The target is the anti-sigma factor antagonist from Streptomyces.

Target sequence: MVMSDEWRNRPRTRVVGRTVVVELHGEIDMLTAPGISDHLDSLTTAPETDMVIDLQHVEFIDCSGLSVLCRTRRRIQERDGRLTLVVTNPYIIRTLRFAGLMGAFDVVDSDPTTPT

Starting minibinder sequence: MSFEERVKEAIEVIKENFPDAPDGPIKLVLKEREDGSLRVVIFQEDEAKGVMIAYSYRDGGPWAEVIN

Modelled complex:
Amino acid sequence: MVMSDEWRNRPRTRVVGRTVVVELHGEIDMLTAPGISDHLDSLTTAPETDMVIDLQHVEFIDCSGLSVLCRTRRRIQERDGRLTLVVTNPYIIRTLRFAGLMGAFDVVDSDPTTPT
Amino acid sequence: MSFEERVKEAIEVIKENFPDAPDGPIKLVLKEREDGSLRVVIFQEDEAKGVMIAYSYRDGGPWAEVIN
């Protein structure tokens, strides 16, 4: 069963130069993670994929969501690509830190594809 | 039921379903949603295997993943 109403915050994907930017929203958990994983998989098939996952609008991520991020990291690494996470929410930062993942990702506090 | 009691219940459910979940100091993240429902994640280092295990709670029961 696909939960659709509470999870209407589907990923927003755009391309900036050679970089694919995926904005995630709301909660990434056991209900939403499978669809997000399928989406990210579809975007990480090419060699040297350069991807930004924007987590600035994500309010919570659980073990399922963390697993999706790790899967995407492995897929990109296997293809000699680059993955950047944009994280400003202290709850998400704390979750990454407690999971031991702050060193596993390139974490920045602003979208590197947006002009300042 | 108080917020503290709801958190304790969530942790008990995790431990009932995953007996290897931590008994000692717990690294945890909590969020209460606008509808009053609770989200919990707790973390356990498995030093022997060099991995992190995360346990989550929400309506519909607990969940666990190896984070690597």

All structures and binding effects described here are computed, and none is measured.

## Candidate 1: A54T

The binder edit A54T is predicted to be harmful. A54, on the binder's third strand, rests its methyl group against target C63. With threonine there, the complex cannot be modelled with confidence. A branched, partly polar side chain may fit poorly in such close quarters. The starting design remains the running best.

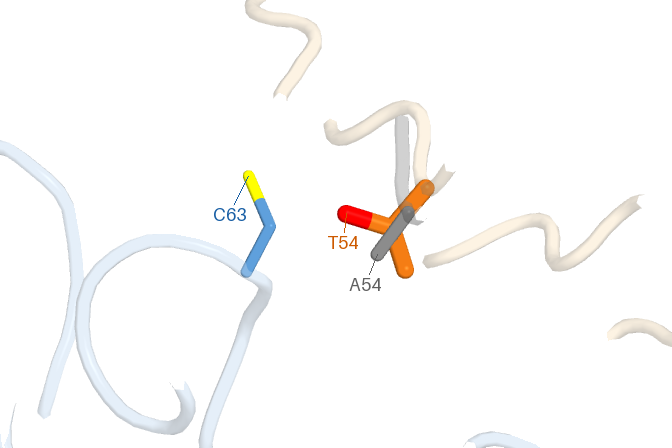
A54T beside target C63, with the old side chain in gray, the new one in orange and the target in blue. In every panel, a dashed line is a polar contact in that particular model; the discussion ignores those that don't recur across predictions.

## Candidate 2: A64S

A64S is predicted to be harmless but brings no gain, so it is not kept. Alanine and serine alike only graze target C63 from this spot on the fourth strand, which probably leaves the added hydroxyl little to do. Binder R39 picks up salt bridges to target D29 and D62, with no net benefit.

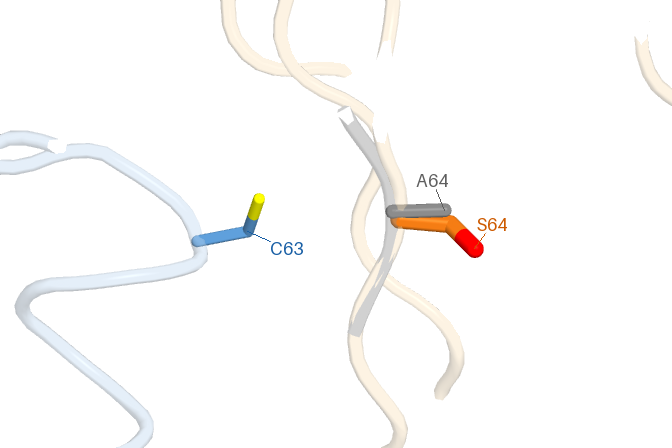
A64S and target C63.

## Candidate 3: K27I, R33N and W63Q

Together, K27I, R33N and W63Q are predicted to be harmful, and all are dropped. In the running best, binder K27 lies against target F98, binder R33 pairs with target E27, and binder W63 covers target M30 and C63 while hydrogen bonding to S64. The edits remove two positive charges from the first strand and a large ring from the fourth. No reliable binding arrangement emerges, and the blame cannot be assigned to any one edit.

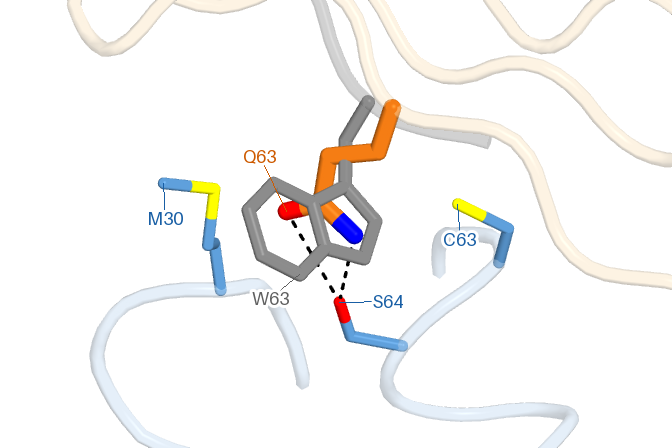
W63Q with target M30, C63 and S64.

## Candidate 4: A54M

A54M is predicted to be harmful and is set aside. The small methyl against target C63 becomes a long, flexible side chain, and the binder's placement turns uncertain. Methionine is nonpolar and unbranched, yet it does poorly just as threonine does, which suggests that added bulk is their shared problem.

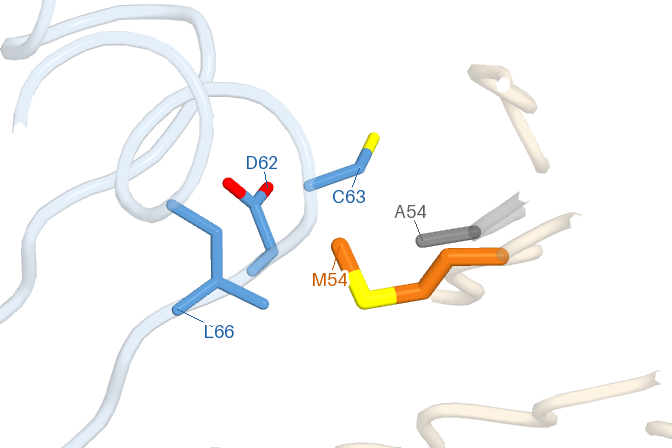
A54M near target D62, C63 and L66.

## Candidate 5: F43W

The prediction for F43W is that it is very harmful. From the second strand, binder F43 reaches a hydrophobic patch made of target L66, F98 and A99. Tryptophan keeps the aromatic character but yields no trustworthy model of the complex. The patch plausibly suits a phenyl ring and cannot take the wider indole, so F43 stays.

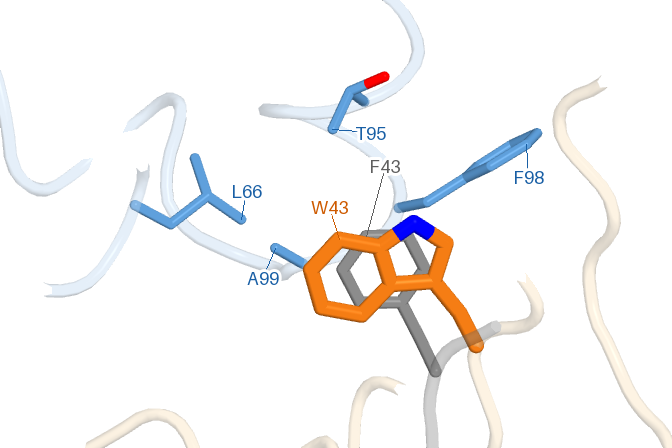
F43W among target L66, T95, F98 and A99.

## Candidate 6: K31H

K31H comes out as harmless in the prediction, level with the running best, and is not adopted. Binder K31, on the first strand, leans on target E59 and F60 and forms a salt bridge with E59. Histidine keeps the F60 contact and hydrogen bonds to target E27 instead. One polar interaction seems to stand in for the other.

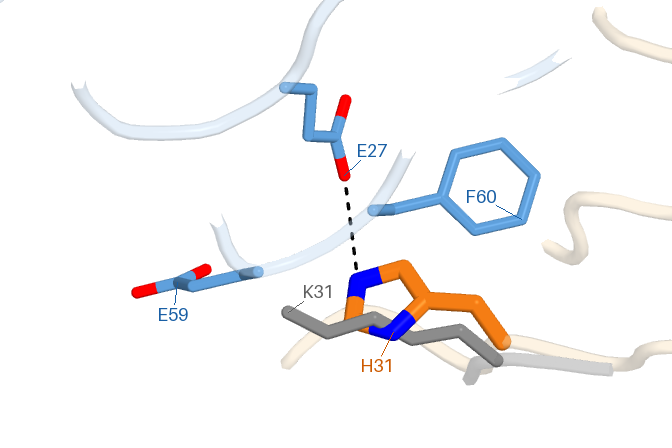
K31H with target E27, E59 and F60.

## Candidate 7: V29H

V29H is predicted to be harmful, so the valine stays. On the first strand, binder V29 nestles against R94, T95 and F98 of a target helix. With histidine, the binder has no dependable position on the target. A larger, polar ring is probably a poor match for a site that holds a compact nonpolar group.

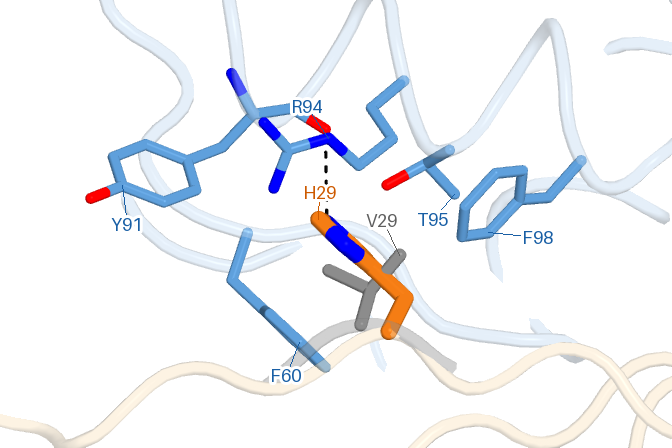
V29H surrounded by target F60, Y91, R94, T95 and F98.

## Candidate 8: W63K

W63K is predicted to be helpful, and this candidate becomes the running best. From the fourth strand, lysine keeps tryptophan's packing against target M30 and C63 but gives up the hydrogen bond to target S64. The contacts alone do not explain the gain, though a positive charge may suit a surface that carries target D29 and D62. Neither the ring nor its hydrogen bond appears essential.

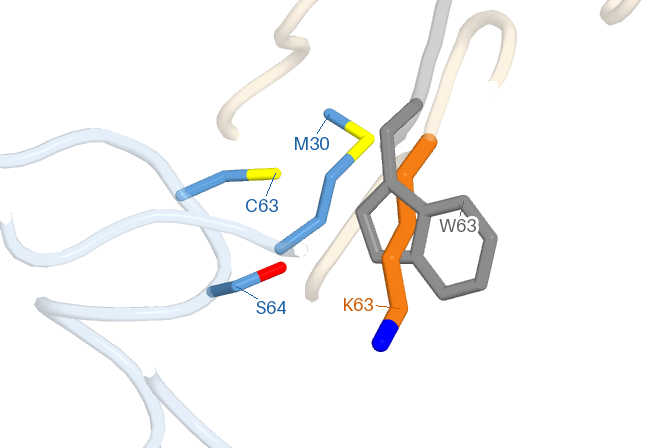
W63K beside target M30, C63 and S64.

## Candidate 9: A54G

Made on the new running best, A54G is predicted to be harmful and is discarded. Glycine hardly reaches target C63, where alanine sits snugly. Nearby contacts shift too: among other changes, binder K63 loses target C63, and binder I67 trades target L66 for C63. With threonine and methionine also unfavorable, the likely reading is that a methyl group just fills this space.

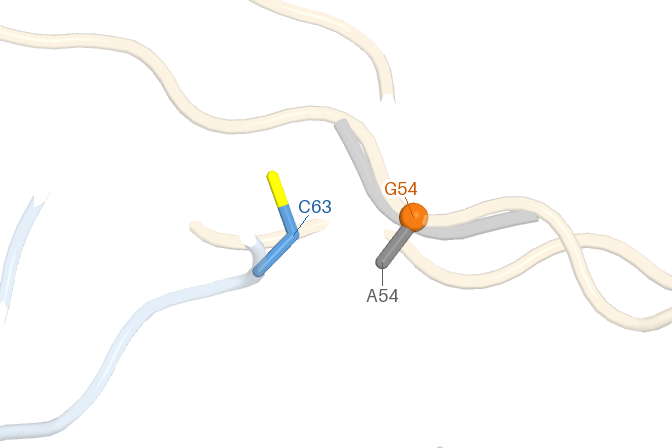
A54G and target C63.

## Candidate 10: I67L

I67L is predicted to be harmless, with no advantage, and is not carried forward. In the binder's terminal loop, isoleucine touches target L66 and L101, whereas leucine keeps only L66. Elsewhere some packing is lost and hydrogen bonds appear, including one from binder E65 to target S67. These changes may roughly cancel.

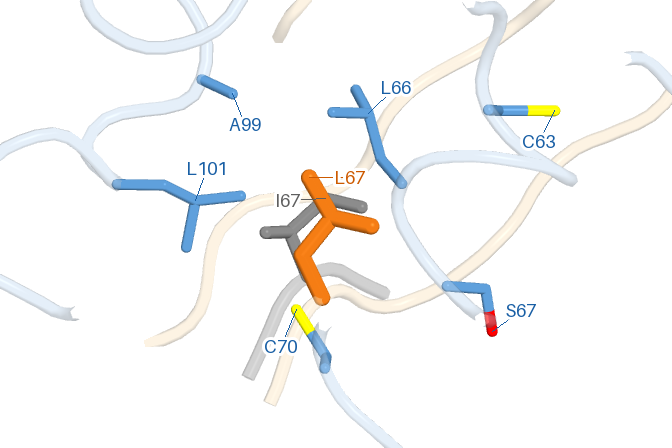
I67L near target L66, S67, C70 and L101.

## Candidate 11: P62T

P62T is predicted to be very helpful, and it joins W63K in the running best. Binder P62 has no stable contact with the target, and threonine only brushes target M30, so direct contact hardly accounts for so large an effect. The cause may lie within the binder's fourth strand. Proline lacks a backbone NH and restricts strand geometry, while threonine favors strands and could steady the segment that presents binder K63.

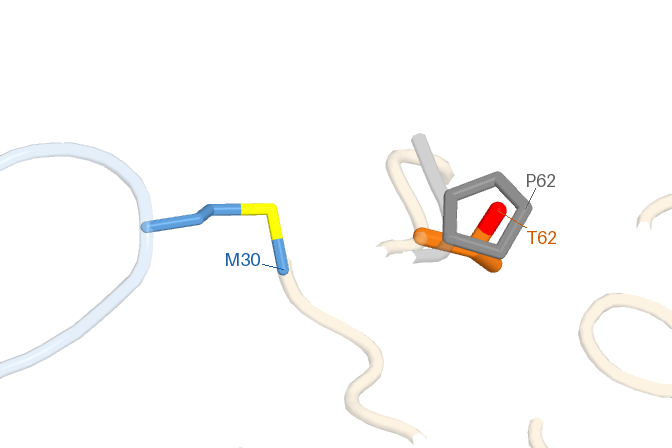
P62T beside target M30.

## Candidate 12: R33M

The computed effect of R33M is neutral, so this harmless edit is left out. Arginine on the binder's first strand forms a salt bridge with target E27, while methionine simply lies against that residue. The charge seems dispensable, perhaps because binder R39 also pairs with target E27.

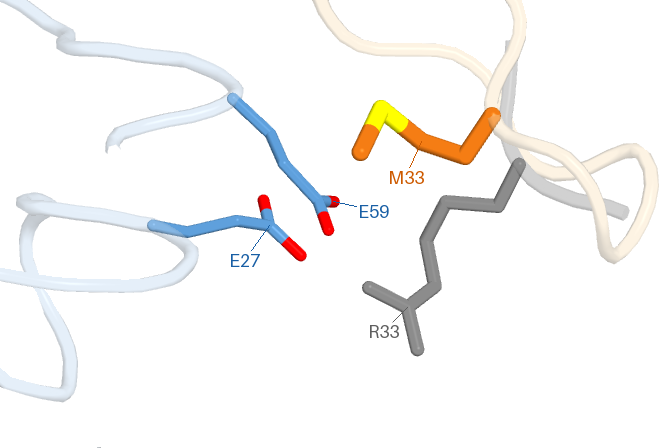
R33M with target E27 and E59.

## Candidate 13: G61L

G61L is predicted to be harmless but no better, leaving the running best unchanged. Glycine, on the binder's fourth strand, only skims target M30. Leucine extends that light touch to target L31 without settling against either, so it probably buries too little surface to matter by itself.

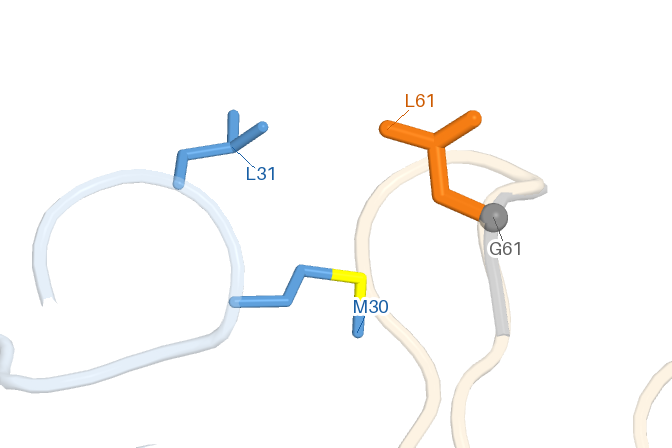
G61L near target M30 and L31.

## Candidate 14: L30A, M52I and G61L

As a set, L30A, M52I and G61L are predicted to be helpful, and all three enter the running best. On the first strand, L30A removes a faint contact with target F60. On the third, isoleucine sits against target A99 as methionine did, and on the fourth, binder L61 again skims target M30 and L31. Binder K31 gains a hydrogen bond to the backbone of target E59, while binder N68 loses some hydrogen bonding to target R73 and R74.

A more rigid, strand-favoring isoleucine may hold the contact with target A99 better. That is an inference: G61L is neutral alone, and the other two edits are not separated.

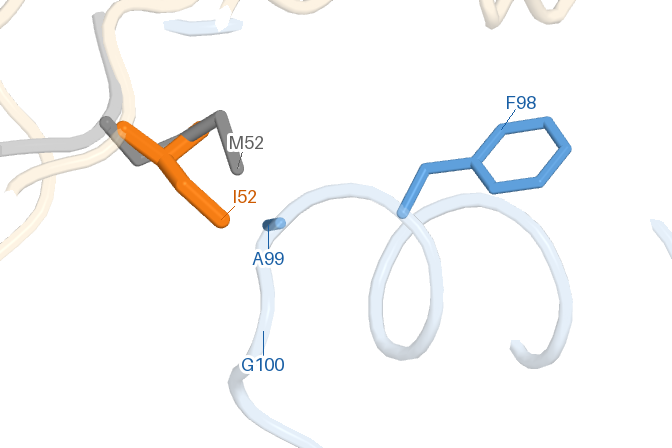
M52I with target F98, A99 and G100.

## Candidate 15: L28V, F43L and E65P

Combining L28V, F43L and E65P is predicted to be very harmful, and none is kept. Binder F43 spans target L66, T95, F98 and A99, but leucine reaches only the last two. Proline at binder position 65 keeps target C63, loses S67 and may distort the fourth strand. L28V, on the first strand, gives up a glancing contact with target R94. Thinner hydrophobic packing and a disturbed strand are both plausible causes, though their shares are unknown.

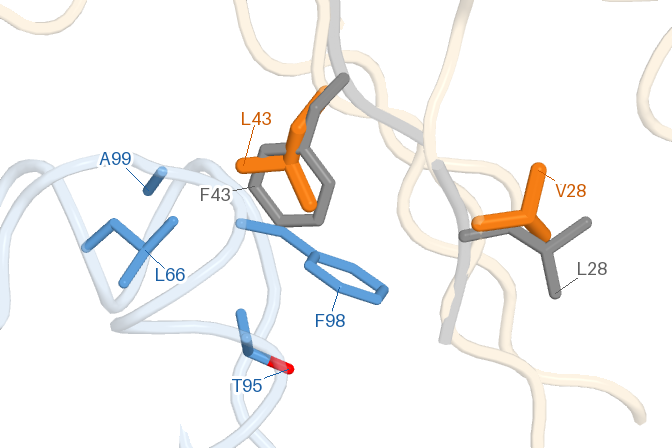
F43L and L28V with target L66, T95, F98 and A99.

## Candidate 16: L61K

L61K is predicted to be harmless, making no real difference, and the leucine stays. Both side chains make only passing contact with target M30 and L31. That a charged residue can replace a greasy one suggests an exposed position at the rim of the interface.

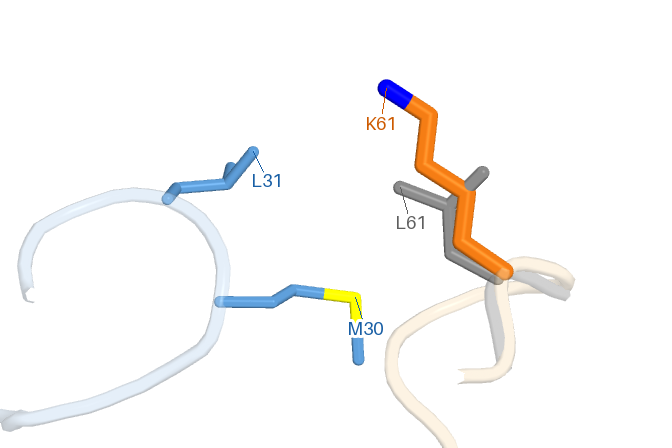
L61K beside target M30 and L31.

## Candidate 17: K27W, L28V and V41F

K27W, L28V and V41F together are predicted to be very harmful and are rejected. Binder V41, on the second strand, fits against target F60 and D62. Phenylalanine there leaves F60 and spreads across target D62, C63, L66 and T95, while binder V29 shifts from target R94, T95 and F98 to F60. Tryptophan at binder position 27 keeps lysine's contact with target F98, and binder V28 has no lasting contact.

The new ring at position 41 may push binder V29 off the helix, but no edit is isolated here. A side chain that touches more of the target does not necessarily improve the whole interface.

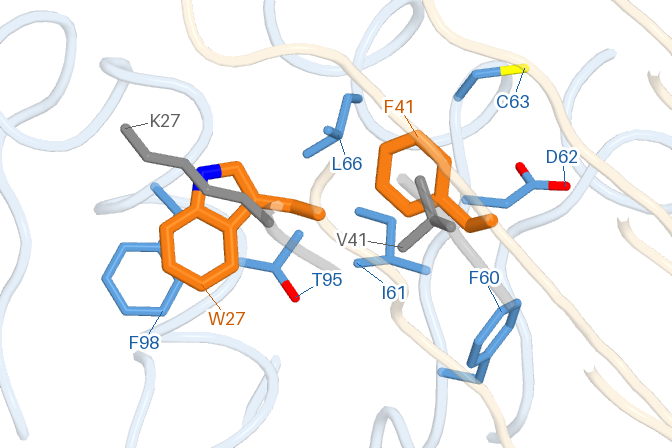
V41F and K27W with target F60, D62, C63, L66, T95 and F98.

## Candidate 18: A30L

Restoring leucine with A30L is predicted to be harmless and no improvement, so the alanine remains. Leucine regains a light touch on target F60, and binder K31 exchanges its hydrogen bond to the backbone of target E59 for packing there and a salt bridge to target E27. This suggests that L30A contributes little to candidate 14, and points to M52I, alone or with G61L.

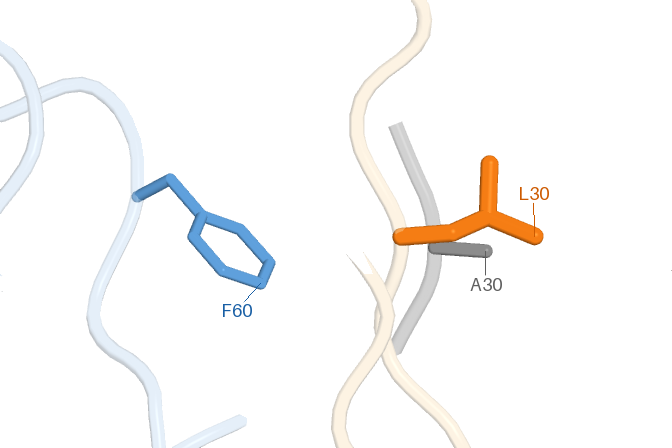
A30L and target F60.

## The overall best and what the target wants

Candidate 14 is the overall best. It carries L30A, M52I, G61L, P62T and W63K, is predicted to be far better than the start, and has a confidently modelled interface.

Final sequence: MSFEERVKEAIEVIKENFPDAPDGPIKLVAKEREDGSLRVVIFQEDEAKGVIIAYSYRDGLTKAEVIN

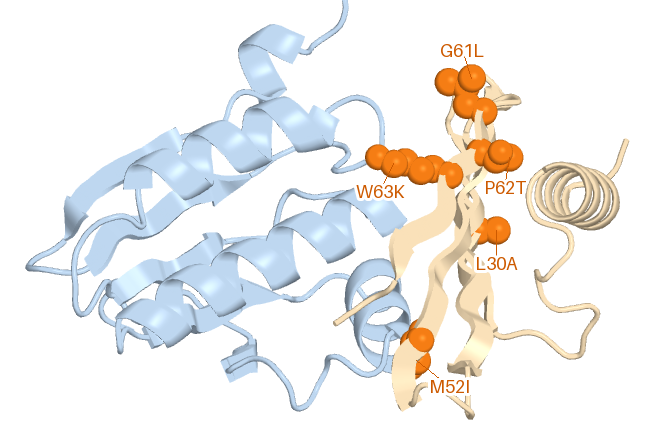
The final complex, with the target in pale blue, the binder in pale orange and the side chains that differ from the start as orange spheres.

The predictions favor a sheet with closely sized nonpolar side chains at its center. On the binder, that means phenylalanine at 43 for target L66, T95, F98 and A99, a compact valine at 29 for the helix bearing target R94, and alanine at 54 against target C63. The best design also has a small valine at 41 over target F60 and D62, and isoleucine at 52 against target A99.

Around that center, binder R33, R39 and R58 meet acidic target E27, with R58 also reaching target D29, and binder S56 hydrogen bonds to the backbone of target C63. On the binder's fourth strand, lysine is favored over tryptophan at 63, and threonine strongly over proline at 62. Binder positions 30, 31, 33, 61, 64 and 67 tolerate the alternatives tried.

The predictions argue against growing or shrinking binder A54, enlarging F43 to tryptophan, or placing histidine at 29. They also caution against leucine at 43, proline at 65 and a bulky ring at 41, although that evidence comes only from combined edits.